Biochemist: Which surface of the target, the bacterial autoinducer-2 modifying protein LsrG, does this antibody Fv cover? Here are the sequences, numbered sequentially along each chain.

Target: MFVVTVYLSIDPQQVASFRKTVLKHANNSLTKEEGCRRFDVSFDPDNDTRVLIYEQYDDRAAFDVHTASDHFKWFGDTAGPWIADKQLDTWELADGSLTQ

Starting Fv: VH: QVQLQQSGGGLVQPGGSMKIFCAASGFTFKDYWMDWVRQSPEKGLEWVAEIEPYVLDYETYYAESVKGRFTITRDDSKSRMSLQMNSLRAEDTGIYYCSGANYEEIYWGQGTTVTVSS VL: DIQLTQTPLSLPVSLGDQASISCRSSQSLPKGHIRGSLHWYLQKPGQSPKLLIYKVSNRESGVPDRFSGSGSGTDFTLKISSVEAEDLGVYFCSQARDRLTFGGGTKLEIK

The predicted pose of the binder on its target:
């Protein structure tokens, strides 16, 4: 399993719009991609401008399909102007992980 | 045991109104896309309306043939979905099924008959 | 919306024949999750549609192994290796990658 984490800081005036847009992006990723297994969006309970996205893919090639997708482009075009800061990291899920 | 139990339906005149219901049990209703699908001899299985789960803000979608006449709603506290059908036409006659799905599961109700006839 | 085109519309068979039903999607369908994938239903006379095959190739519980699904991308096939009387009825493919849509149905009937 190939893991991606994304930490985002969102323009405070656009948090409500971002929440709707990113959840539609999560649904598009889960329903339209062969290899997207998990796409979890979390908001900091004390600062709703801080967002964590936790993503799981079959492998790096599946993540490359995600980043080349029409819904990825739509998300970038729509929500990109609202993102003040972004940190993306990639990981390999450890063998024998108990996550489902 | 998972169940989608349908109720309502029956005979109605053209131009009339009717409401049909789908009651869910055995799964976490709020997390499911809920759909109405109808079946007639002329058109086979035809999607009618969808209401998205809570996390997608309950967005609703309608087939072009029913837009402006039909309204889908859900009450997650009662695990129930409804379809309000107004300005009914003969071509709305059929068996109406409710369906629920998420990323892992699909369920169907037993169907209820709606007959629009003079 | 994604169109599903089934062929043939009517499939007359003798008991024991192999049957093959095609479903073509206007857009590519993945296999990973229920919402995005292609499914097959059987509807017997006087009954509601029953899920037969989910996510292209997975048999629903209680479905005999003479049923098999295959395909990827836009082209999908349901096969019955040896038709039995209980298999007669109308077969539908479905998807919900965008809006829920169905194929036109294939009536499996005796010659």
């Amino acid at each position: 399993m190939f893991v991606v984490t994304v930490y985002l800081s969102i323009d405070p005036q656009q948090v409500a719009s971002f929440r709707k847009t990113v959840l539609k992006h999560a649904n598009n990723s889960l329903t339209k991609e062969e290899g997207c297994r998990r796409f979890d969006v979390s908001f900091d309970p004390d600062n709703d401008t801080r967002v964590l996205i936790y993503e799981q893919y079959d492998d790096r090639a599946a993540f490359d399909v995600h980043t080349a997708s029409d819904h990825f482009k739509w998300f970038g075009d729509t929500a990109g102007p609202w993102i003040a800061d972004k940190q993306l990291d990639t990981w390999e899920l450890a063998d024998g992980s108990l996550t489902q | 045991q998972v169940q989608l139990q349908q109720s309502g339906g029956g005979l109605v005149q053209p131009g009339g109104s009717m409401k049909i219901f789908c009651a869910a049990s055995g799964f976490t209703f709020k997390d499911y896309w809920m759909d109405w699908v109808r079946q007639s001899p002329e058109k086979g299985l035809e999607w009618v309306a969808e209401i998205e789960p809570y996390v997608l803000d309950y967005e609703t979608y309608y087939a072009e043939s029913v837009k402006g006449r039909f309204t889908i709603t859900r009450d997650d506290s009662k695990s129930r979905m409804s379809l309000q059908m107004n300005s009914l036409r003969a071509e709305d006659t059929g068996i109406y099924y409710c369906s629920g799905a998420n990323y892992e599961e699909i369920y169907w109700g037993q169907g209820t008959t709606v007959t629009v006839s003079s | 919306d994604i169109q599903l085109t089934q062929t043939p519309l009517s499939l007359p068979v003798s008991l024991g024949d192999q049957a093959s039903i095609s479903c073509r999607s206007s857009q590519s369908l993945p296999k990973g999750h229920i919402r995005g994938s292609l499914h097959w239903y059987l509807q017997k006379p006087g009954q509601s549609p029953k899920l037969l095959i989910y996510k292209v190739s997975n048999r629903e519980s209680g479905v005999p192994d003479r049923f098999s699904g295959s395909g990827s991308g836009t082209d999908f096939t349901l096969k019955i290796s040896s038709v039995e009387a209980e298999d007669l009825g109308v077969y539908f493919c479905s998807q919900a990658r965008d809006r829920l849509t169905f194929g036109g149905g294939t009536k499996l009937e005796i010659k």

Structural biologist: It covers one face of a target helix, from K20 to K32, and the loop that follows into a strand at R37. The heavy chain sits mostly over the helix, and the light chain over its end and the loop. All the structures are computed, and every effect on binding is a judgement drawn from those predictions, with nothing measured.

Biochemist: Taking the best design so far as the template each time, what does heavy-chain A101I do?

Structural biologist: It is predicted to be helpful, though the contacts don't explain why. Neither alanine nor isoleucine at this CDR-H3 position touches the target steadily, and the salt bridge from light-chain D98 to target K32 drops out. The branched side chain may steady its own loop. This mutant becomes the template.

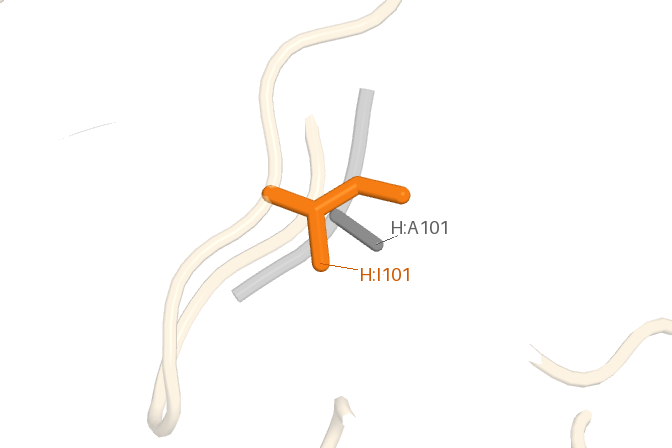
Heavy-chain A101I, with the old side chain gray and the new one orange; target residues, blue in these close-ups, are too distant to appear here. Dashes in these pictures mark polar contacts in a single prediction; the description keeps to bonds found in a majority of the models.

Biochemist: How about light-chain G32Y and A96G together?

Structural biologist: That mutant is a better predicted binder, and both edits carry forward. In CDR-L1, glycine only grazes target R37, whereas tyrosine packs against target G35, R37 and D58 and hydrogen-bonds to the last two. Position 96, in CDR-L3, has no steady contact either way.

Elsewhere, heavy-chain E52 gains a salt bridge to target K24, heavy-chain L56 a backbone hydrogen bond to the same lysine, and light-chain S28 a hydrogen bond to target E34. Heavy-chain Y103 leaves target T31, and light-chain P30 leaves target E33 and E34. This comparison alone can't divide the credit between the edits.

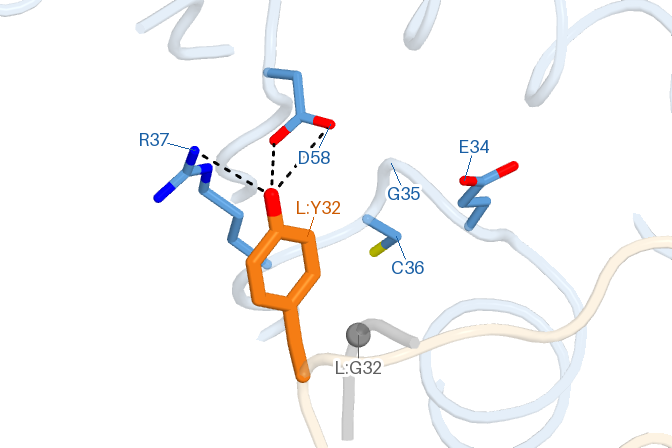
Light-chain G32Y beside target E34, G35, C36, R37 and D58.

Biochemist: And light-chain G36W?

Structural biologist: It is predicted to be very harmful. The CDR-L1 glycine just brushes target T31, and with tryptophan the Fv has no reliable placement on the target. There may be no room for so large a ring against the helix, or the loop may need glycine's flexibility.

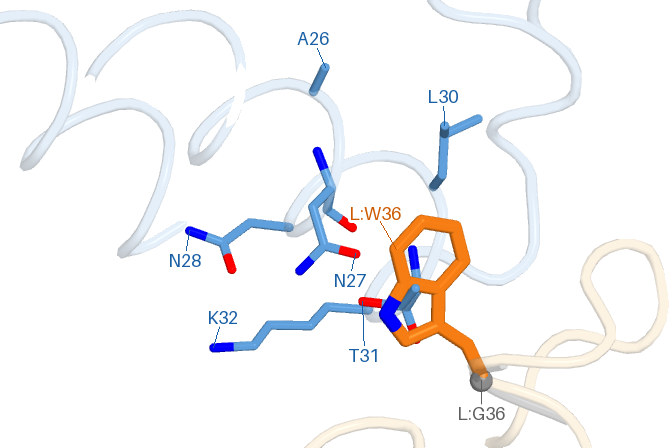
Light-chain G36W laid onto the template's pose, near target N27, L30, T31 and K32.

Biochemist: What if light-chain Y32G restores that glycine while G96 stays?

Structural biologist: The result is a far poorer predicted binder. The tyrosine's packing and hydrogen bonds give way to a faint touch on target R37, and light-chain S28 loses its bond to target E34. This isolates the tyrosine: A96G without it doesn't sustain the gain.

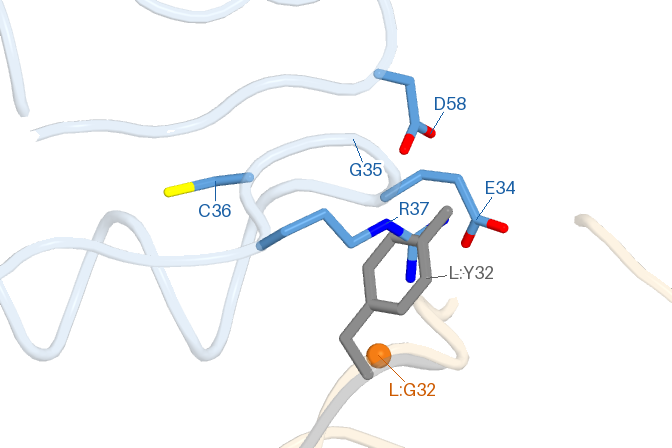
Light-chain Y32G beside target G35, R37 and D58.

Biochemist: What about an acid there, light-chain Y32D?

Structural biologist: That edit is predicted to be strongly harmful. Aspartate forms a salt bridge with target R37, but gives up the ring's packing and the link to target D58. Heavy-chain Y103 also loses its hold on target N27 and L30. One charge pair seems a poor exchange for a side chain that spans several residues.

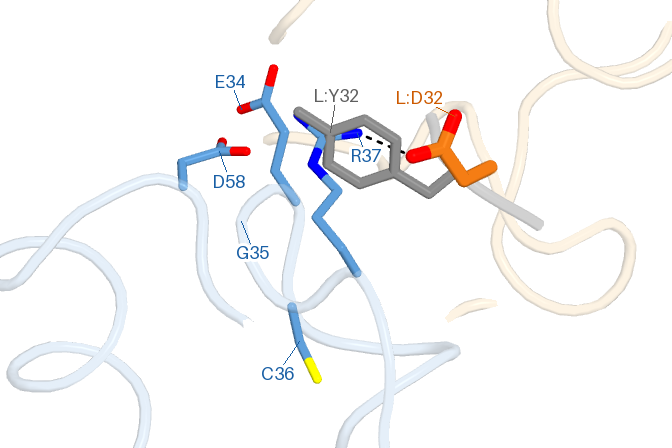
Light-chain Y32D beside target R37 and D58.

Biochemist: Over in CDR-H2, how does heavy-chain V55Y fare?

Structural biologist: It gives a better predicted binder and becomes the template. Valine hardly reaches target L23, while tyrosine packs against it, plausibly covering more of that greasy spot on the helix. Heavy-chain Y103 also gains packing on target N27, although heavy-chain L56 loses its backbone bond to target K24.

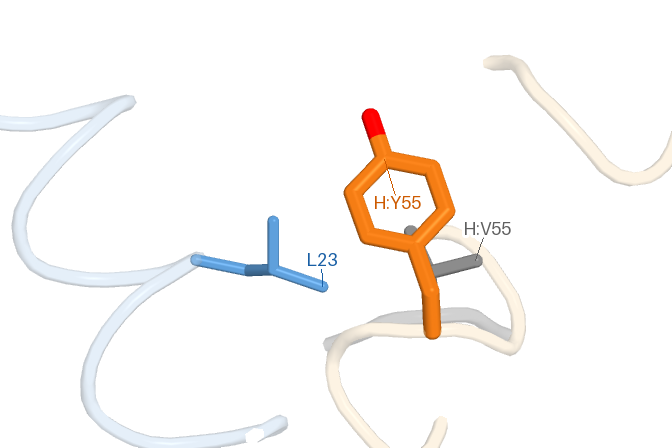
Heavy-chain V55Y beside target L23.

Biochemist: And a ring in CDR-L1, with light-chain P30F?

Structural biologist: This is predicted to be very harmful. Proline by now rests on target T31, whereas phenylalanine lies against target K32, E33 and E34, charged company for a nonpolar ring. Heavy-chain L56 trades target L23 for N27, and light-chain H33 picks up packing on target R37. Meanwhile heavy-chain E52 loses its salt bridge to target K24, and light-chain R35 its hydrogen bond to target N27. Such scattered changes suggest that proline sets a loop shape that helps seat the whole Fv.

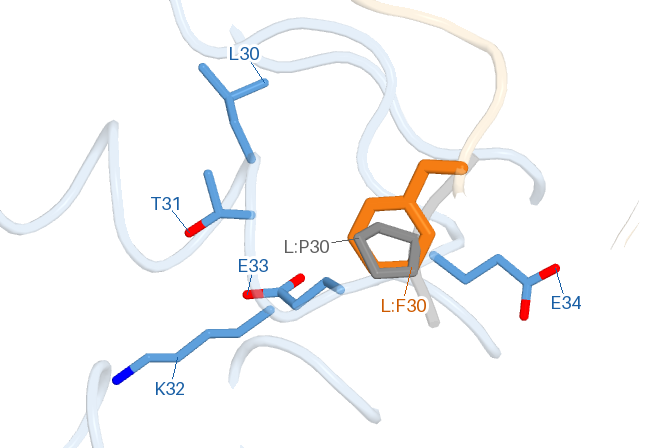
Light-chain P30F beside target T31, K32, E33 and E34.

Biochemist: What comes of light-chain Y32Q?

Structural biologist: A much poorer predicted binder. Glutamine packs on target R37 but makes neither of tyrosine's hydrogen bonds and misses target G35 and D58. Light-chain P30 shifts from target T31 to E34, and heavy-chain Y103 regains target T31. Being polar and fairly long is apparently not enough here.

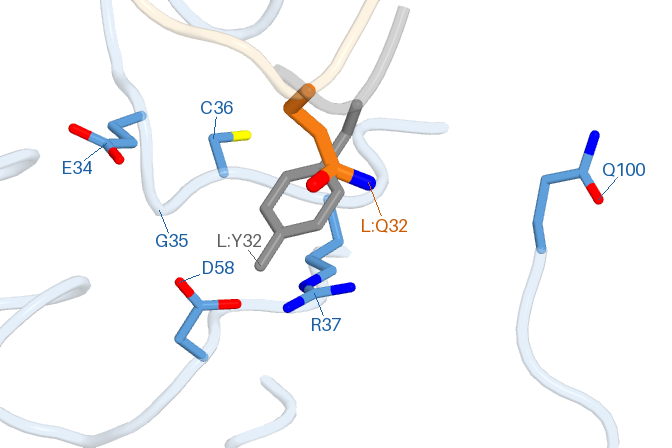
Light-chain Y32Q beside target G35, R37 and D58.

Biochemist: And next door, light-chain H33M?

Structural biologist: It is predicted to be severely harmful. Both side chains pack on target L30, but only histidine hydrogen-bonds to the backbone of target R37. No other contact changes, so that bond probably matters, perhaps along with the ring's flat shape.

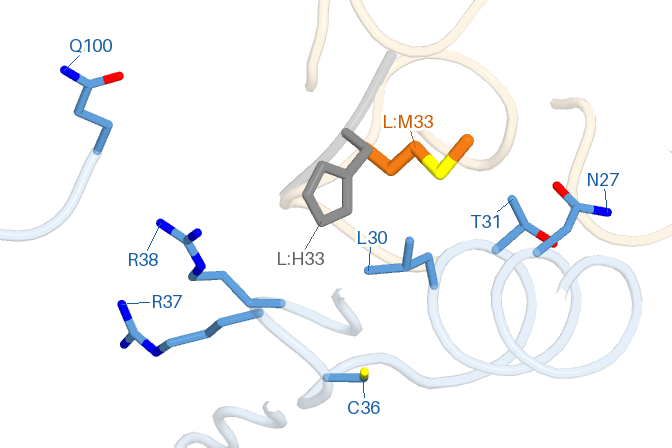
Light-chain H33M among target N27, L30, C36 and R37.

Biochemist: How does a positive charge fare, with light-chain Y32R?

Structural biologist: The mutant is a poorer predicted binder, though the drop is smaller than with the other replacements so far. Arginine forms a salt bridge with target D58, makes backbone hydrogen bonds with target E34 and packs on target R37, which brings like charges close together. Light-chain P30 moves from target T31 to E34, where light-chain K31 adds a backbone bond. Light-chain H33 loses its bond to the target backbone, and heavy-chain Y103 its packing on target N27. Arginine's reach and flat tip may partly mimic tyrosine, but the neutral ring can engage both target charges without repelling either.

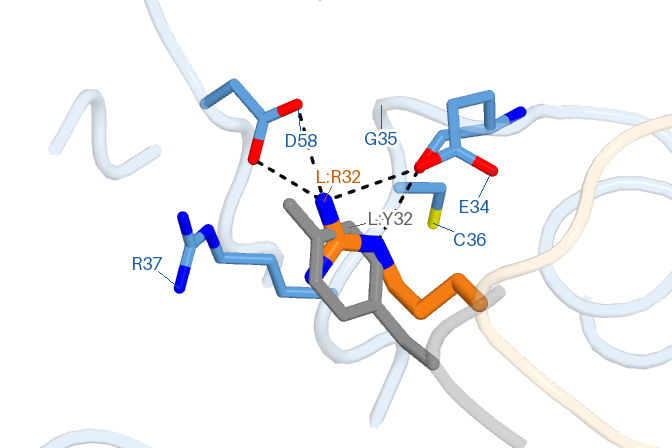
Light-chain Y32R beside target E34, R37 and D58.

Biochemist: In CDR-H1, what does heavy-chain W33S do?

Structural biologist: It is predicted to be very harmful. Tryptophan packs on target N27, in the middle of the covered helix, and serine makes no steady contact. Heavy-chain L56 moves onto that asparagine, but seemingly can't replace the broad ring.

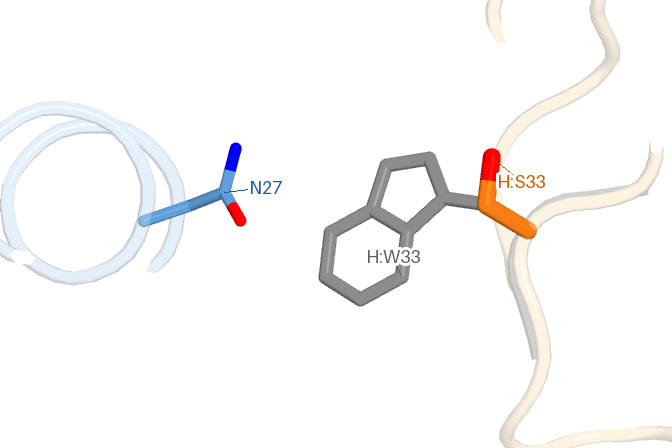
Heavy-chain W33S beside target N27.

Biochemist: And removing a hydroxyl, with heavy-chain Y55F?

Structural biologist: That is predicted to be harmless, with no clear gain, so the template keeps tyrosine. Phenylalanine packs on target L23 as tyrosine does, which suggests that the ring does the work.

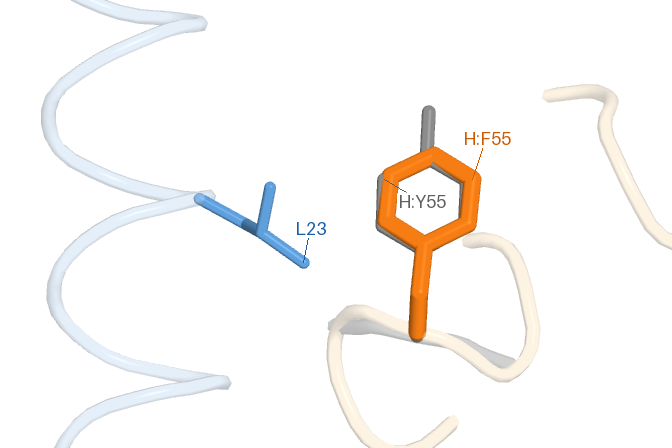
Heavy-chain Y55F beside target L23.

Biochemist: What about heavy-chain W33K?

Structural biologist: Lysine makes a far poorer predicted binder. Where tryptophan lies on target N27, this mutant has no dependable pose, so its contacts can't be read. Together with the serine result, it suggests a need for a broad, flat side chain that length alone doesn't meet.

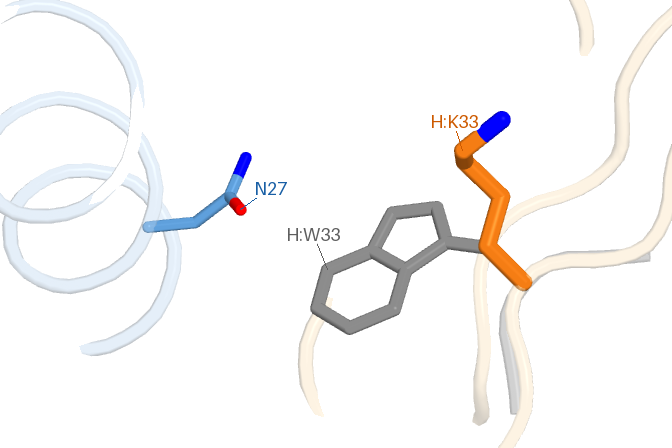
Heavy-chain W33K laid onto the template's pose, beside target N27.

Biochemist: In CDR-L3, how does light-chain D98Q do?

Structural biologist: It is predicted to be highly harmful. In the current template, the aspartate again forms its salt bridge with target K32. Neutral glutamine can't supply that charge pairing, and no convincing complex emerges.

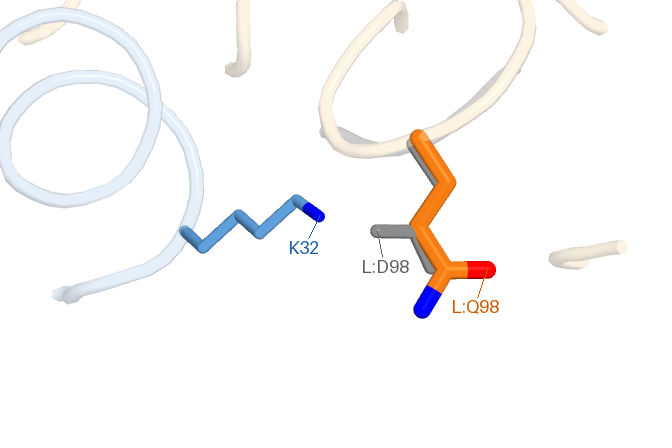
Light-chain D98Q laid onto the template's pose, beside target K32.

Biochemist: And light-chain D98G?

Structural biologist: This too is a much poorer predicted binder. The acid facing target K32 is gone, and the Fv's placement is again uncertain. Since both a longer and a smaller neutral residue fare badly, the charge probably matters. Still, the A101I mutant improves without that bridge, so aspartate may also help shape its loop.

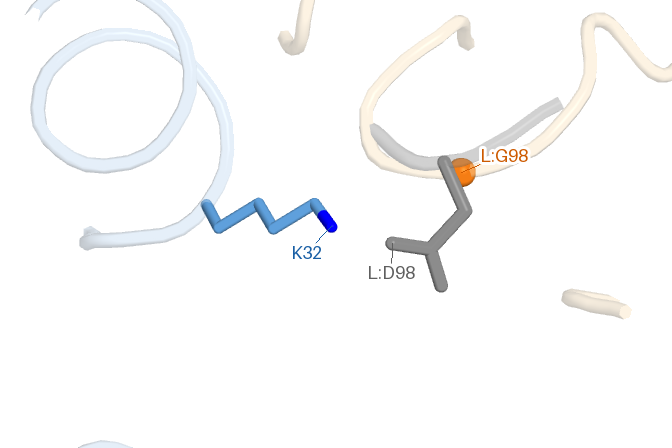
Light-chain D98G laid onto the template's pose, beside target K32.

Biochemist: Which design comes out best overall?

Structural biologist: The one with heavy-chain V55Y and A101I and light-chain G32Y and A96G. It is a far better predicted binder than the start, although its modelled interface is only moderately certain.

Final Fv: VH: QVQLQQSGGGLVQPGGSMKIFCAASGFTFKDYWMDWVRQSPEKGLEWVAEIEPYYLDYETYYAESVKGRFTITRDDSKSRMSLQMNSLRAEDTGIYYCSGINYEEIYWGQGTTVTVSS VL: DIQLTQTPLSLPVSLGDQASISCRSSQSLPKYHIRGSLHWYLQKPGQSPKLLIYKVSNRESGVPDRFSGSGSGTDFTLKISSVEAEDLGVYFCSQGRDRLTFGGGTKLEIK

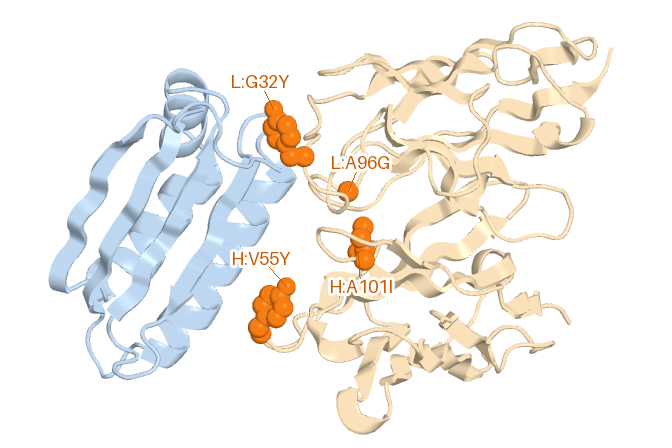
The whole final complex, with the target pale blue, the Fv pale orange and side chains that differ from the start as orange spheres.

Biochemist: So what does this target want from a binder?

Structural biologist: The predictions favor aromatic rings at the key contacts. On the helix, that means heavy-chain W33 against target N27, and tyrosine or phenylalanine at heavy-chain 55 against target L23. Beyond it, light-chain Y32 spans target R37 and D58, while light-chain H33 joins packing on target L30 to a bond with the target backbone.

They also favor acids facing the helix's lysines, notably light-chain D98 at target K32. Heavy-chain D57 pairs with target K20, and heavy-chain E52 and E59 with target K24, though none of these three is tested by an edit. Nor is heavy-chain Y103, which sits on target N27 and L30. Isoleucine is preferred to alanine at heavy-chain 101 despite making no steady contact.

The predictions argue against large rings in place of light-chain P30 or G36, against neutralizing light-chain D98, and against trading the rings of heavy-chain W33 or light-chain Y32 and H33 for small or flexible side chains, even ones that offer a new salt bridge.